# Mutations in a minibinder against glutamate 5-kinase

The binder covers a largely helical surface of glutamate 5-kinase, where alanines, isoleucines and a tyrosine form a hydrophobic patch bordered by polar side chains and loops. All structures and binding effects described here are predicted by computation, and none is an experimental finding.

Target sequence, which may represent a single domain: MYGHDFTKKKRVVVKVGSSTITHDATGNIDYTKLERLVRQLCDLRAQGKDVCLVSSGAIAVGRYAIGLKERPKDLATKQACASIGQAYLMSVYQKLFSEYNQRAGQILMTKKTMTDPESRENARNTFEQLFALGVIPVVNENDTVATHEIQFGDNDSLSAIVTALVKADALVLLSDIDGLYTDNPNTNPDAEFVPIVEDLDAVMDMASEESTSNVGTGGMTAKLRAAQIATYSGADMVITNGAHIGNIHRIFENKDKGTLFVANKRDDVRVLDLLED

Starting binder, 92 residues: MSESEKELKELVEEIKKELEKYEKGDEDAEAIIINLLGQVFVLVKFNNDDSMKEIAKEFIKYLRKQAKELEEKGDPLAEDIIVAMEFLEKLV

This is the structural model for those sequences.
């Protein structure tokens, strides 16, 4: 992919956003896209790769499952929606994976899981055990594991933290955008697609100037933080459009599908310090 | 006893064990309890025969007692248990 060999990747994290796997109008599961996602992940497993899925959409699915008409306002109701939605999503994932004789296992993570050395080691050991058994770990949106005092910021950051924790060599973010542009392509017809980022610090500096790209939008800010975590841990990161689920397979066949953020392992940067930002 | 009844009884026992760990200060137990409560709801919703309802009604009595004890301590987990119990009550 852009001259980087993705056929040799051994451990891959794939993150899917809620807009990719749910219908916006109802919050219910988009079963067609979910089945296609599962098929792509099963094929990566069949190639002998370790695969981890980070899945969003639990709150939306939970609202649909309980018939809640309005977005929940209090923490306890949000947690109920998230846990119900996660249970339903996991049951659907497990059913779909079983059609390919593939097992999947849920992993619960909190910010404390990463900040406490014992909790972090236990989580890492659980991932390694699942990979050794050929099981796909499924990490869900952090709202299902949120407590009254501990929460992650966003699921893009969570997927990058998981990438760092398990020492994956690739992170694929399925998004509602094709990748990074030099400016907002919806408002500037001269905006150009950015195929590769080798100097992430330069891109981050440009975001602070407000005049240069879609980099300064809230959704892209989270993706750039995820790129810092993933690439500084030694993984390549790709942003690609989730409307084209087949892009997962194409990326691992070295097709140019999205924006590549090149691995830049930094021994002088602690991944946990990035969580506080 | 059906497969669903076995699964529900196992989930109930797991929640009871995690509540014991929570009382001893296990920092991960709260998140596990909340997750398991969601699994109970989904299992009962999609396997809603009379025997499943009877197991769920007994579990609701247990949850009500636990929520009361946690409320007396001022523990915010009580709110999560009350909300989960209220949703489960609608299924029985």
């Amino acid at each position: 992919m852009y001259g980087h060999d993705f056929t040799k990747k051994k451990r891959v994290v794939v993150k899917v956003g809620s807009s990719t796997i749910t219908h916006d109008a109802t919050g219910n599961i988009d079963y067609t896209k979910l089945e296609r996602l599962v098929r792509q992940l099963c094929d990566l497993r069949a190639q002998g790769k370790d695969v981890c899925l980070v899945s969003s959409g639990a709150i939306a699915v939970g609202r649909y499952a309980i018939g809640l008409k309005e977005r929940p306002k209090d923490l306890a109701t949000k947690q109920a929606c998230a846990s119900i939605g996660q249970a339903y999503l996991m049951s659907v994932y497990q059913k779909l994976f079983s059609e390919y004789n593939q097992r999947a296992g849920q992993i619960l993570m909190t910010k404390k899981t990463m900040t406490d050395p014992e909790s972090r080691e236990n989580a890492r050991n659980t991932f390694e055990q699942l990979f050794a058994l050929g099981v796909i770990p499924v990490v869900n949106e952090n709202d299902t594991v949120a407590t009254h005092e501990i929460q992650f910021g966003d699921n893009d950051s969570l997927s990058a933290i998981v990438t760092a924790l398990v020492k994956a060599d690739a992170l694929v973010l399925l998004s509602d955008i094709d990748g990074l542009y030099t400016d907002n392509p919806n408002t500037n017809p001269d905006a150009e697609f950015v195929p590769i980022v080798e100097d992430l610090d330069a891109v981050m500096d440009m975001a602070s100037e407000e005049s240069t790209s879609n980099v300064g939008t809230g959704g892209m800010t989270a993706k750039l933080r995820a790129a810092q975590i993933a690439t500084y841990s030694g993984a390549d990161m790709v942003i690609t459009n989730g409307a084209h689920i087949g892009n997962i397979h194409r990326i691992f066949e070295n097709k140019d599908k999205g924006t590549l953020f090149v691995a830049n392992k930094r021994d002088d940067v602690r991944v946990l310090d990035l969580l506080e930002d | 006893m059906s497969e669903s009844e076995k699964e529900l009884k196992e989930l109930v026992e797991e929640i009871k064990k995690e509540l014991e760990k929570y009382e001893k200060g296990d920092e991960d137990a709260e998140a596990i309890i909340i997750n398991l409560l969601g699994q109970v709801f989904v299992l009962v919703k999609f396997n809603n025969d009379d025997s499943m309802k009877e197991i769920a009604k007994e579990f609701i009595k247990y949850l009500r007692k636990q929520a009361k004890e946690l409320e007396e301590k001022g523990d915010p987990l009580a709110e999560d248990i009350i909300v989960a119990m209220e949703f489960l009550e609608k299924l029985v």

Binder helix 2 supplies much of the starting interface through Glu30, Ile32, Ile34, Gln39, Phe41, Val42 and Phe46, while helix 4 adds Pro76, Asp80, Val83 and Phe87. Each step mutates the reference, meaning the best design so far, and is compared with it. The starting binder is the first reference.

## Step 1: p.Gly38Lys + p.Phe41Met

The helix 2 pair p.Gly38Lys + p.Phe41Met is predicted to bind far worse. In the reference, Gly38 grazes target Ser83, Ile84 and Ala87, and Phe41 rests against target Ile66 and Ile84. The variant cannot be placed reliably on the target. Lysine may crowd a tight space and methionine may replace the ring poorly, but their effects cannot be separated.

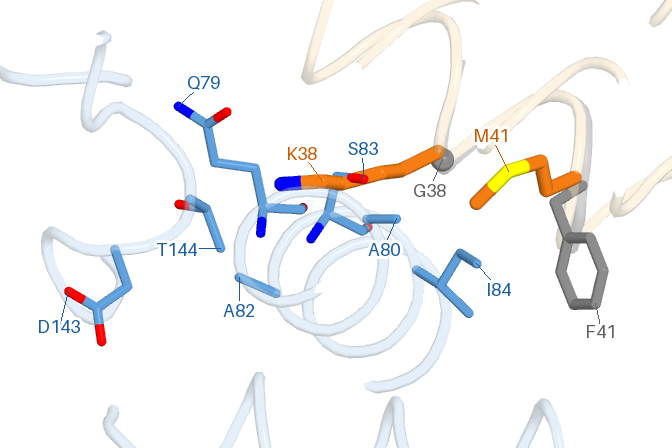
The p.Gly38Lys + p.Phe41Met variant is overlaid on the reference pose, with old side chains gray, new ones orange and target residues, including Ser83 and Ile84, blue. Here and below, any dashes link polar atoms that lie close in one sampled model; a bond that most other predictions lack is treated as absent in the text.

## Step 2: p.Pro76Leu

In helix 4, p.Pro76Leu gives a far poorer predicted binder. Pro76 lies against target His148, whereas the leucine variant has no dependable binding pose. Proline's compact ring or its restraint on the backbone may matter here.

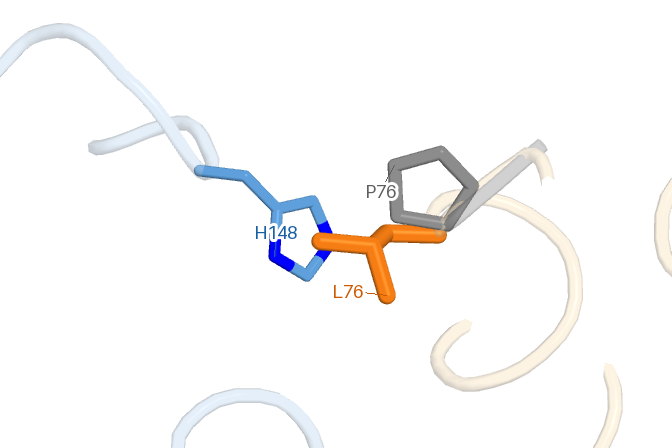
The p.Pro76Leu variant is overlaid on the reference pose beside target His148.

## Step 3: p.Ala31Gln

The helix 2 mutation p.Ala31Gln is predicted to impair binding. Ala31 lightly contacts target Leu108, Val145 and Thr147, while glutamine hydrogen-bonds to target Asn142 and sits against it and Thr144. Elsewhere, binder Glu30 loses its contact with target Thr147, and binder Pro76 and Asp80 lose theirs with His148. In this background, accommodating the longer side chain seems to cost more than the new bond returns.

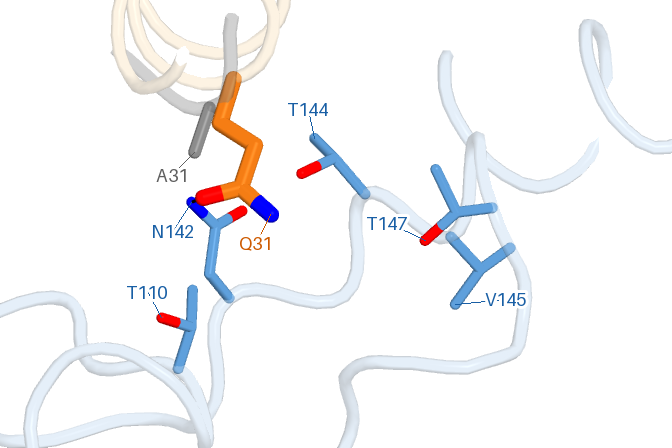
The p.Ala31Gln site is shown with target Asn142, Thr144 and Thr147.

## Step 4: p.Phe87Tyr

With p.Phe87Tyr in helix 4, the design is predicted to bind much worse. Phe87 nestles against target Ile66 and Ala80, and no reliable pose emerges with tyrosine. The only addition is a hydroxyl, which is probably costly to bury among nonpolar side chains.

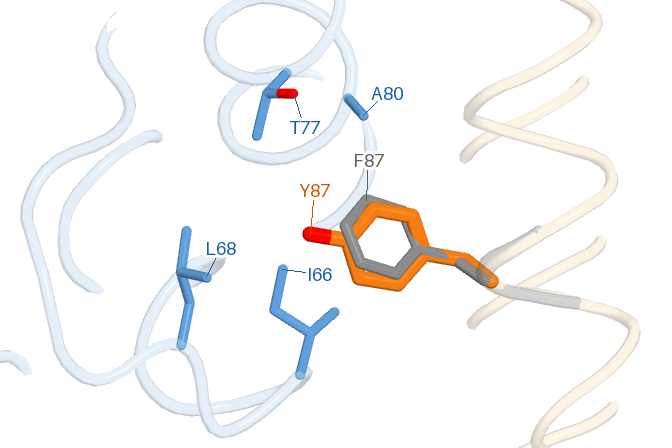
The p.Phe87Tyr variant is overlaid on the reference pose near target Ile66, Leu68, Thr77 and Ala80.

## Step 5: p.Ala31Ile

The p.Ala31Ile variant is a much poorer predicted binder. Alanine's light loop contacts give way to firmer packing against target Val145, but the same contacts with target Thr147 and His148 disappear as in step 3. A bulky, β-branched side chain may hold this part of the binder away from the loop.

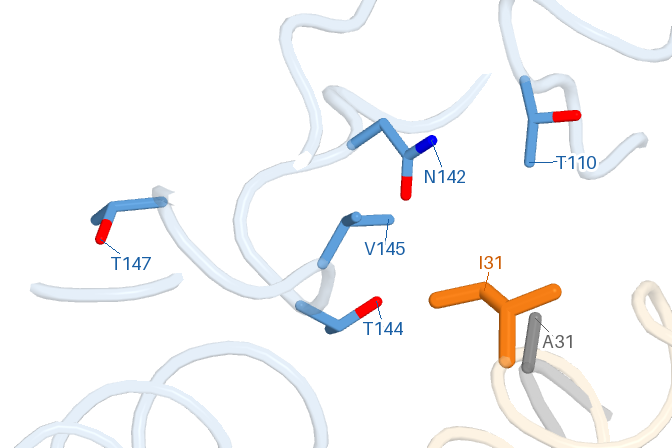
The p.Ala31Ile site is shown with target Thr144, Val145 and Thr147.

## Step 6: p.Asp80Ala

In helix 4, p.Asp80Ala is predicted to improve binding, and the variant becomes the reference. Asp80 leans on target Ala76 and hydrogen-bonds to His148, whereas alanine only brushes target Ala76 and Gln79. The lighter contacts do not explain the gain. Possibly the hydrogen bond fails to repay the cost of stripping water from a carboxylate, and alanine also favors a helix more than aspartate does.

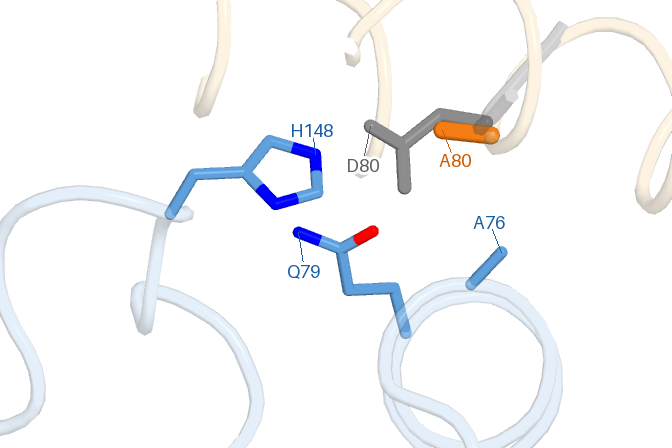
The p.Asp80Ala site is shown with target Ala76, Gln79 and His148.

## Step 7: p.Ala78Ser

The p.Ala78Ser variant is predicted to bind about as well as the reference and is not retained. Neither residue at this helix 4 position makes lasting contact with the target.

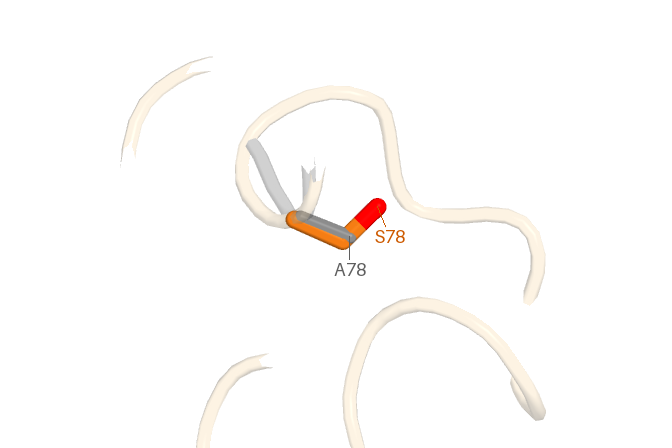
The p.Ala78Ser site has no target residue close enough to draw.

## Step 8: p.Val42Leu

In helix 2, p.Val42Leu is predicted to impair binding severely. Val42 fits against target Ile84, Ala87 and Tyr88, and leucine keeps Ala87 and Tyr88 but loses Ile84. A hydrogen bond that the reference makes from binder Asn35 to target Gln106 also disappears. Leucine branches farther from the backbone, so shape is a likelier problem than hydrophobicity.

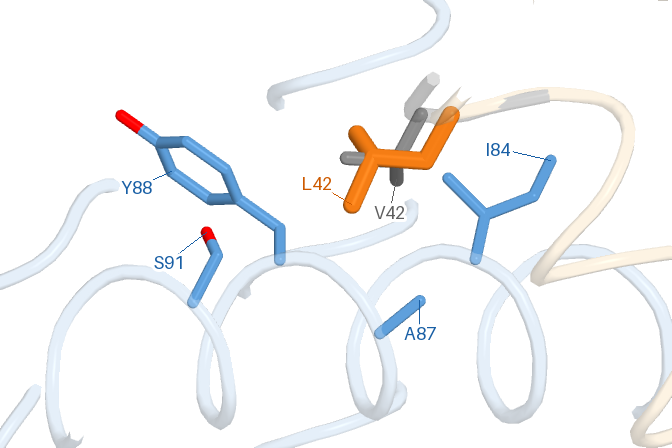
The p.Val42Leu site is shown with target Ile84, Ala87, Tyr88 and Ser91.

## Step 9: p.Asp50Glu

The mutation p.Asp50Glu leaves predicted binding essentially unchanged, and the reference stands. This helix 3 position keeps its charge and engages the target with neither side chain.

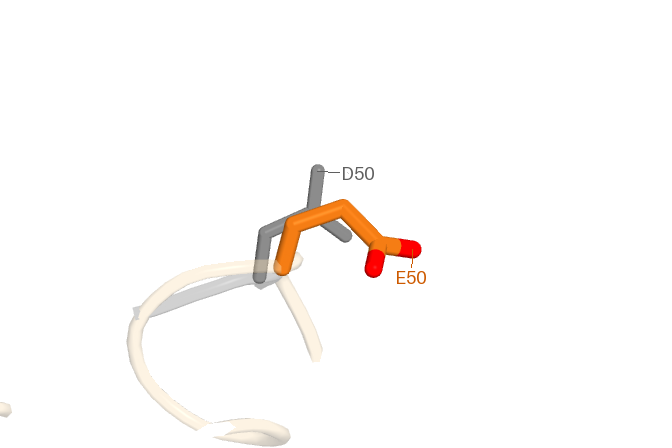
The p.Asp50Glu site has no target residue within drawing range.

## Step 10: p.Val42Ile

The p.Val42Ile variant is a comparable predicted binder and is not carried forward. Isoleucine, β-branched like valine, preserves the packing against target Ile84, Ala87 and Tyr88. The bond from binder Asn35 to target Gln106 is lost here too, suggesting that leucine's penalty owes more to the missing Ile84 contact.

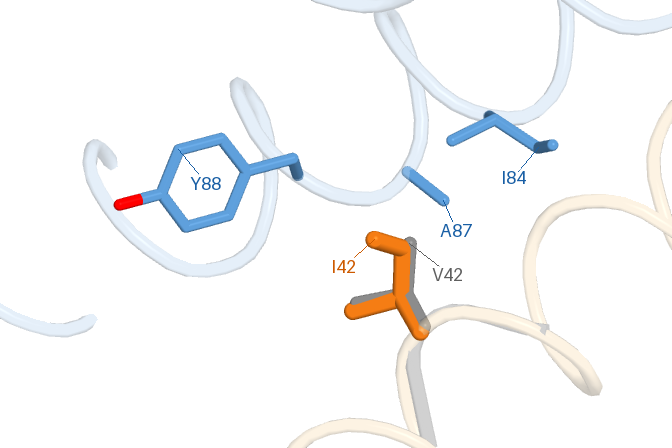
The p.Val42Ile site is shown with target Ile84, Ala87 and Tyr88.

## Step 11: p.Glu27Pro + p.Glu89Lys

Together, p.Glu27Pro + p.Glu89Lys are predicted to impair binding. Glu27, in a binder loop, skims target Lys112 and Thr115, and proline presses more closely on Lys112. Position 89 in helix 4 has no persistent target contact before or after. Removing negative charge near a target lysine or stiffening the loop could be unfavorable, but neither mutation is tested alone.

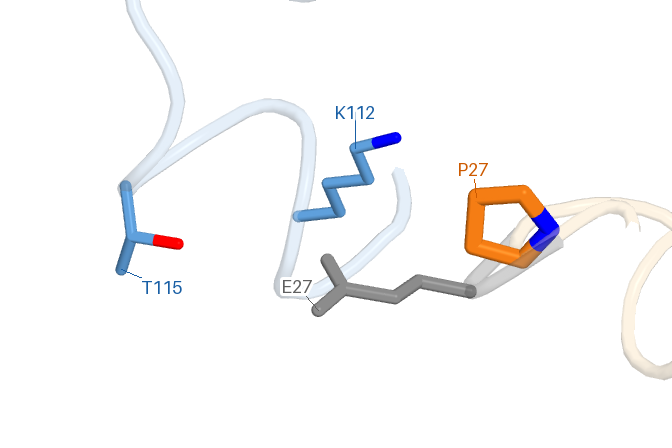
The p.Glu27Pro site is shown with target Lys112 and Thr115.

## Step 12: p.Ala31Gln + p.Val42Leu

The combination p.Ala31Gln + p.Val42Leu is predicted to bind far worse. The binder shifts on the target, and position 31 trades faint contacts with target Leu108, Thr110, Val145 and Thr147 for faint ones with Leu108, Met109, Thr110 and Asn142. Leu42 again misses target Ile84, and binder Asn35 loses its bond to Gln106. Step 8 suggests that leucine alone could account for the result.

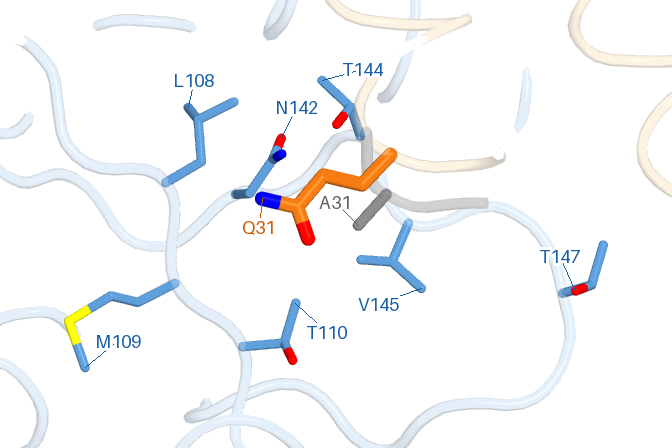
The p.Ala31Gln site is shown with target Leu108, Met109, Thr110 and Asn142.

## Step 13: p.Ile34Thr + p.Gly38Ile

In helix 2, p.Ile34Thr + p.Gly38Ile yields a far poorer predicted binder. Ile34 lies against target Gln79 and forms a backbone hydrogen bond with Ser83, which Gly38 also approaches. The variant has no trustworthy pose. Threonine offers less hydrophobic surface, and bulk at position 38 may obstruct the approach to the target, though here, as in step 1, that change is not isolated.

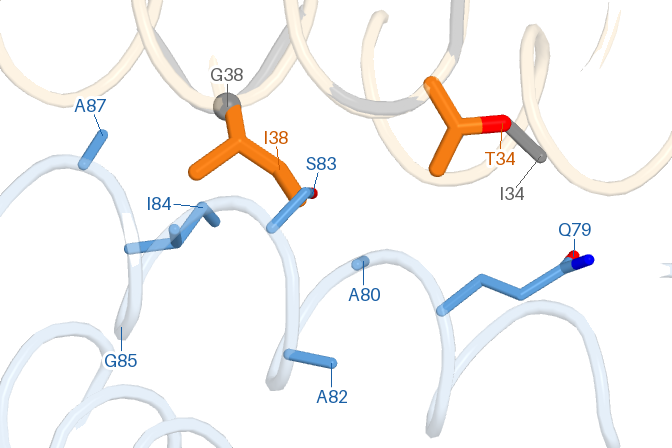
The p.Ile34Thr + p.Gly38Ile variant is overlaid on the reference pose near target Gln79, Ser83, Ile84 and Ala87.

## Step 14: p.Lys17Arg + p.Ala31Gln

The pair p.Lys17Arg + p.Ala31Gln gives a better predicted binder, which becomes the reference. Position 17 in helix 1 has no steady target partner as either residue. Where Ala31 only grazes the target loops, Gln31 settles against target Leu108 and Thr110 and hydrogen-bonds to the Met109 backbone. Binder Asp28 gains a hydrogen bond to the backbone of target Lys111, while the bond from binder Asn35 to Gln106 is lost.

Glutamine's amide suits an exposed loop backbone, making it a plausible contributor. However, it is unfavorable in step 3, where Asp80 is still present, and it is never tested alone on the Ala80 background. Its effect appears to depend on context, and the credit belongs to the pair.

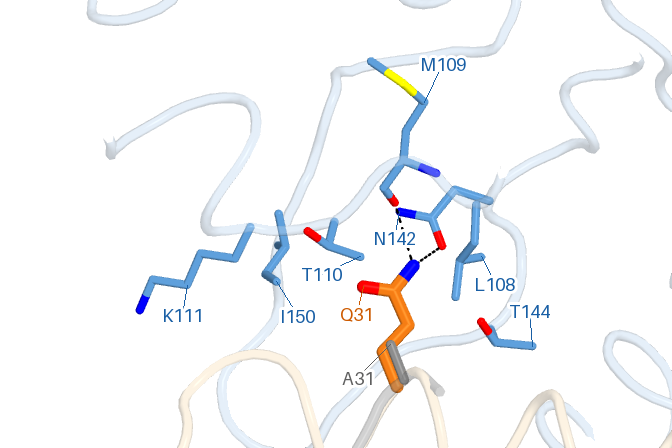
The p.Ala31Gln site is shown with target Leu108, Met109, Thr110 and Lys111.

## Step 15: p.Asp50Glu

On the updated reference, p.Asp50Glu is predicted to make little difference to binding and is not kept. As in step 9, neither acidic side chain holds a contact with the target.

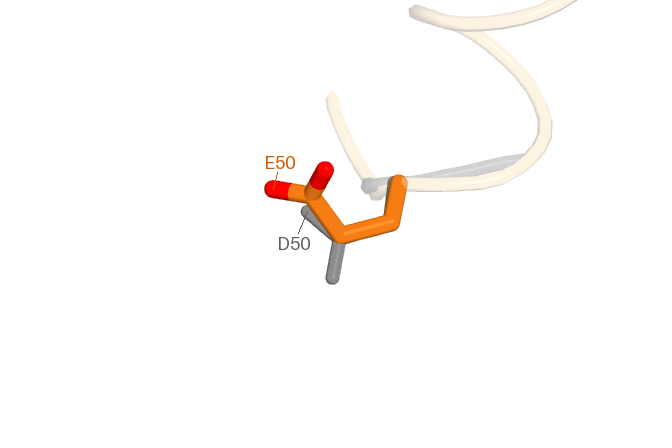
The p.Asp50Glu site appears with no target residue near enough to draw.

## Step 16: p.Lys21Leu + p.Ala78Ser

The p.Lys21Leu + p.Ala78Ser variant is predicted to bind much like the reference, which stays in place. Position 21 in helix 1 and position 78 in helix 4 lack sustained target contacts in both designs.

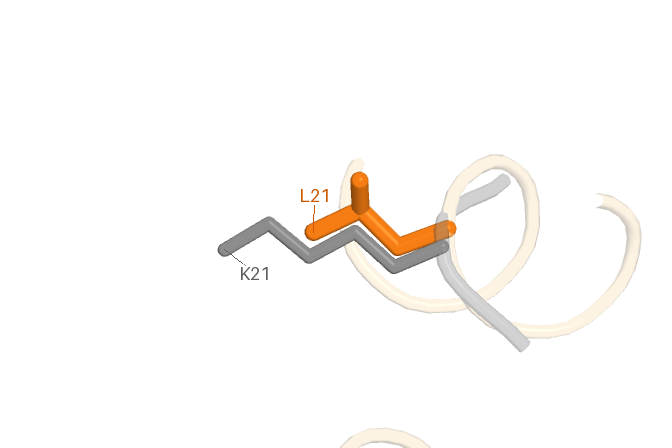
The p.Lys21Leu site has no target residue close enough to show.

## The final design

The best design is that of step 14, which carries p.Lys17Arg + p.Ala31Gln + p.Asp80Ala. It is predicted to bind better than the starting binder, and its interface is modelled with confidence.

Final sequence: MSESEKELKELVEEIKRELEKYEKGDEDAEQIIINLLGQVFVLVKFNNDDSMKEIAKEFIKYLRKQAKELEEKGDPLAEAIIVAMEFLEKLV

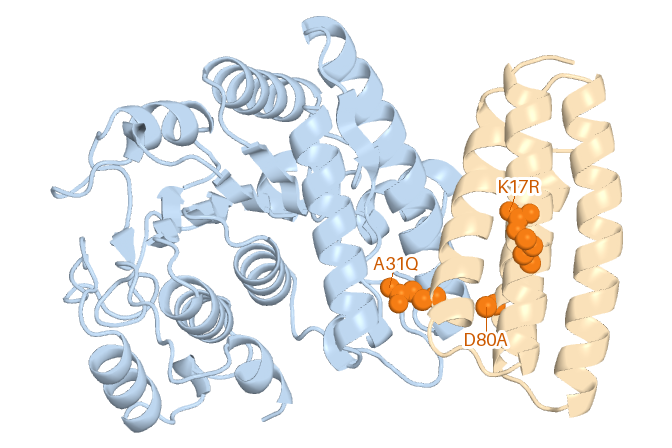
The final complex is shown with the target pale blue, the binder pale orange and the side chains changed by p.Lys17Arg + p.Ala31Gln + p.Asp80Ala as orange spheres.

## What this target wants from a binder

The predictions favor closely fitted hydrophobic side chains over the target's helices. Binder Phe41 and Phe87 share target Ile66 and reach Ile84 and Ala80, respectively. Binder Phe46 covers Tyr88, Ile34 meets Gln79, and Val83 meets Ala76. Position 42 does best with β-branched valine or isoleucine, which maintain contact with target Ile84.

Along the target loop from Leu108 to Lys112, the favored design is polar. Binder Gln31, introduced together with Arg17, bonds to the Met109 backbone, and binder Asp28 bonds to Thr110 and the backbones of Lys111 and Lys112. Binder Asp26 forms a salt bridge with Lys112, and nearby, binder Asn35 bonds to target Gln86.

Elsewhere on the binder, the predictions prefer alanine to aspartate at position 80 and support keeping Pro76 and, less certainly, Gly38. They argue against tyrosine at 87, leucine at 42 and isoleucine at 31, while changes confined to positions outside the interface bring no clear predicted gain.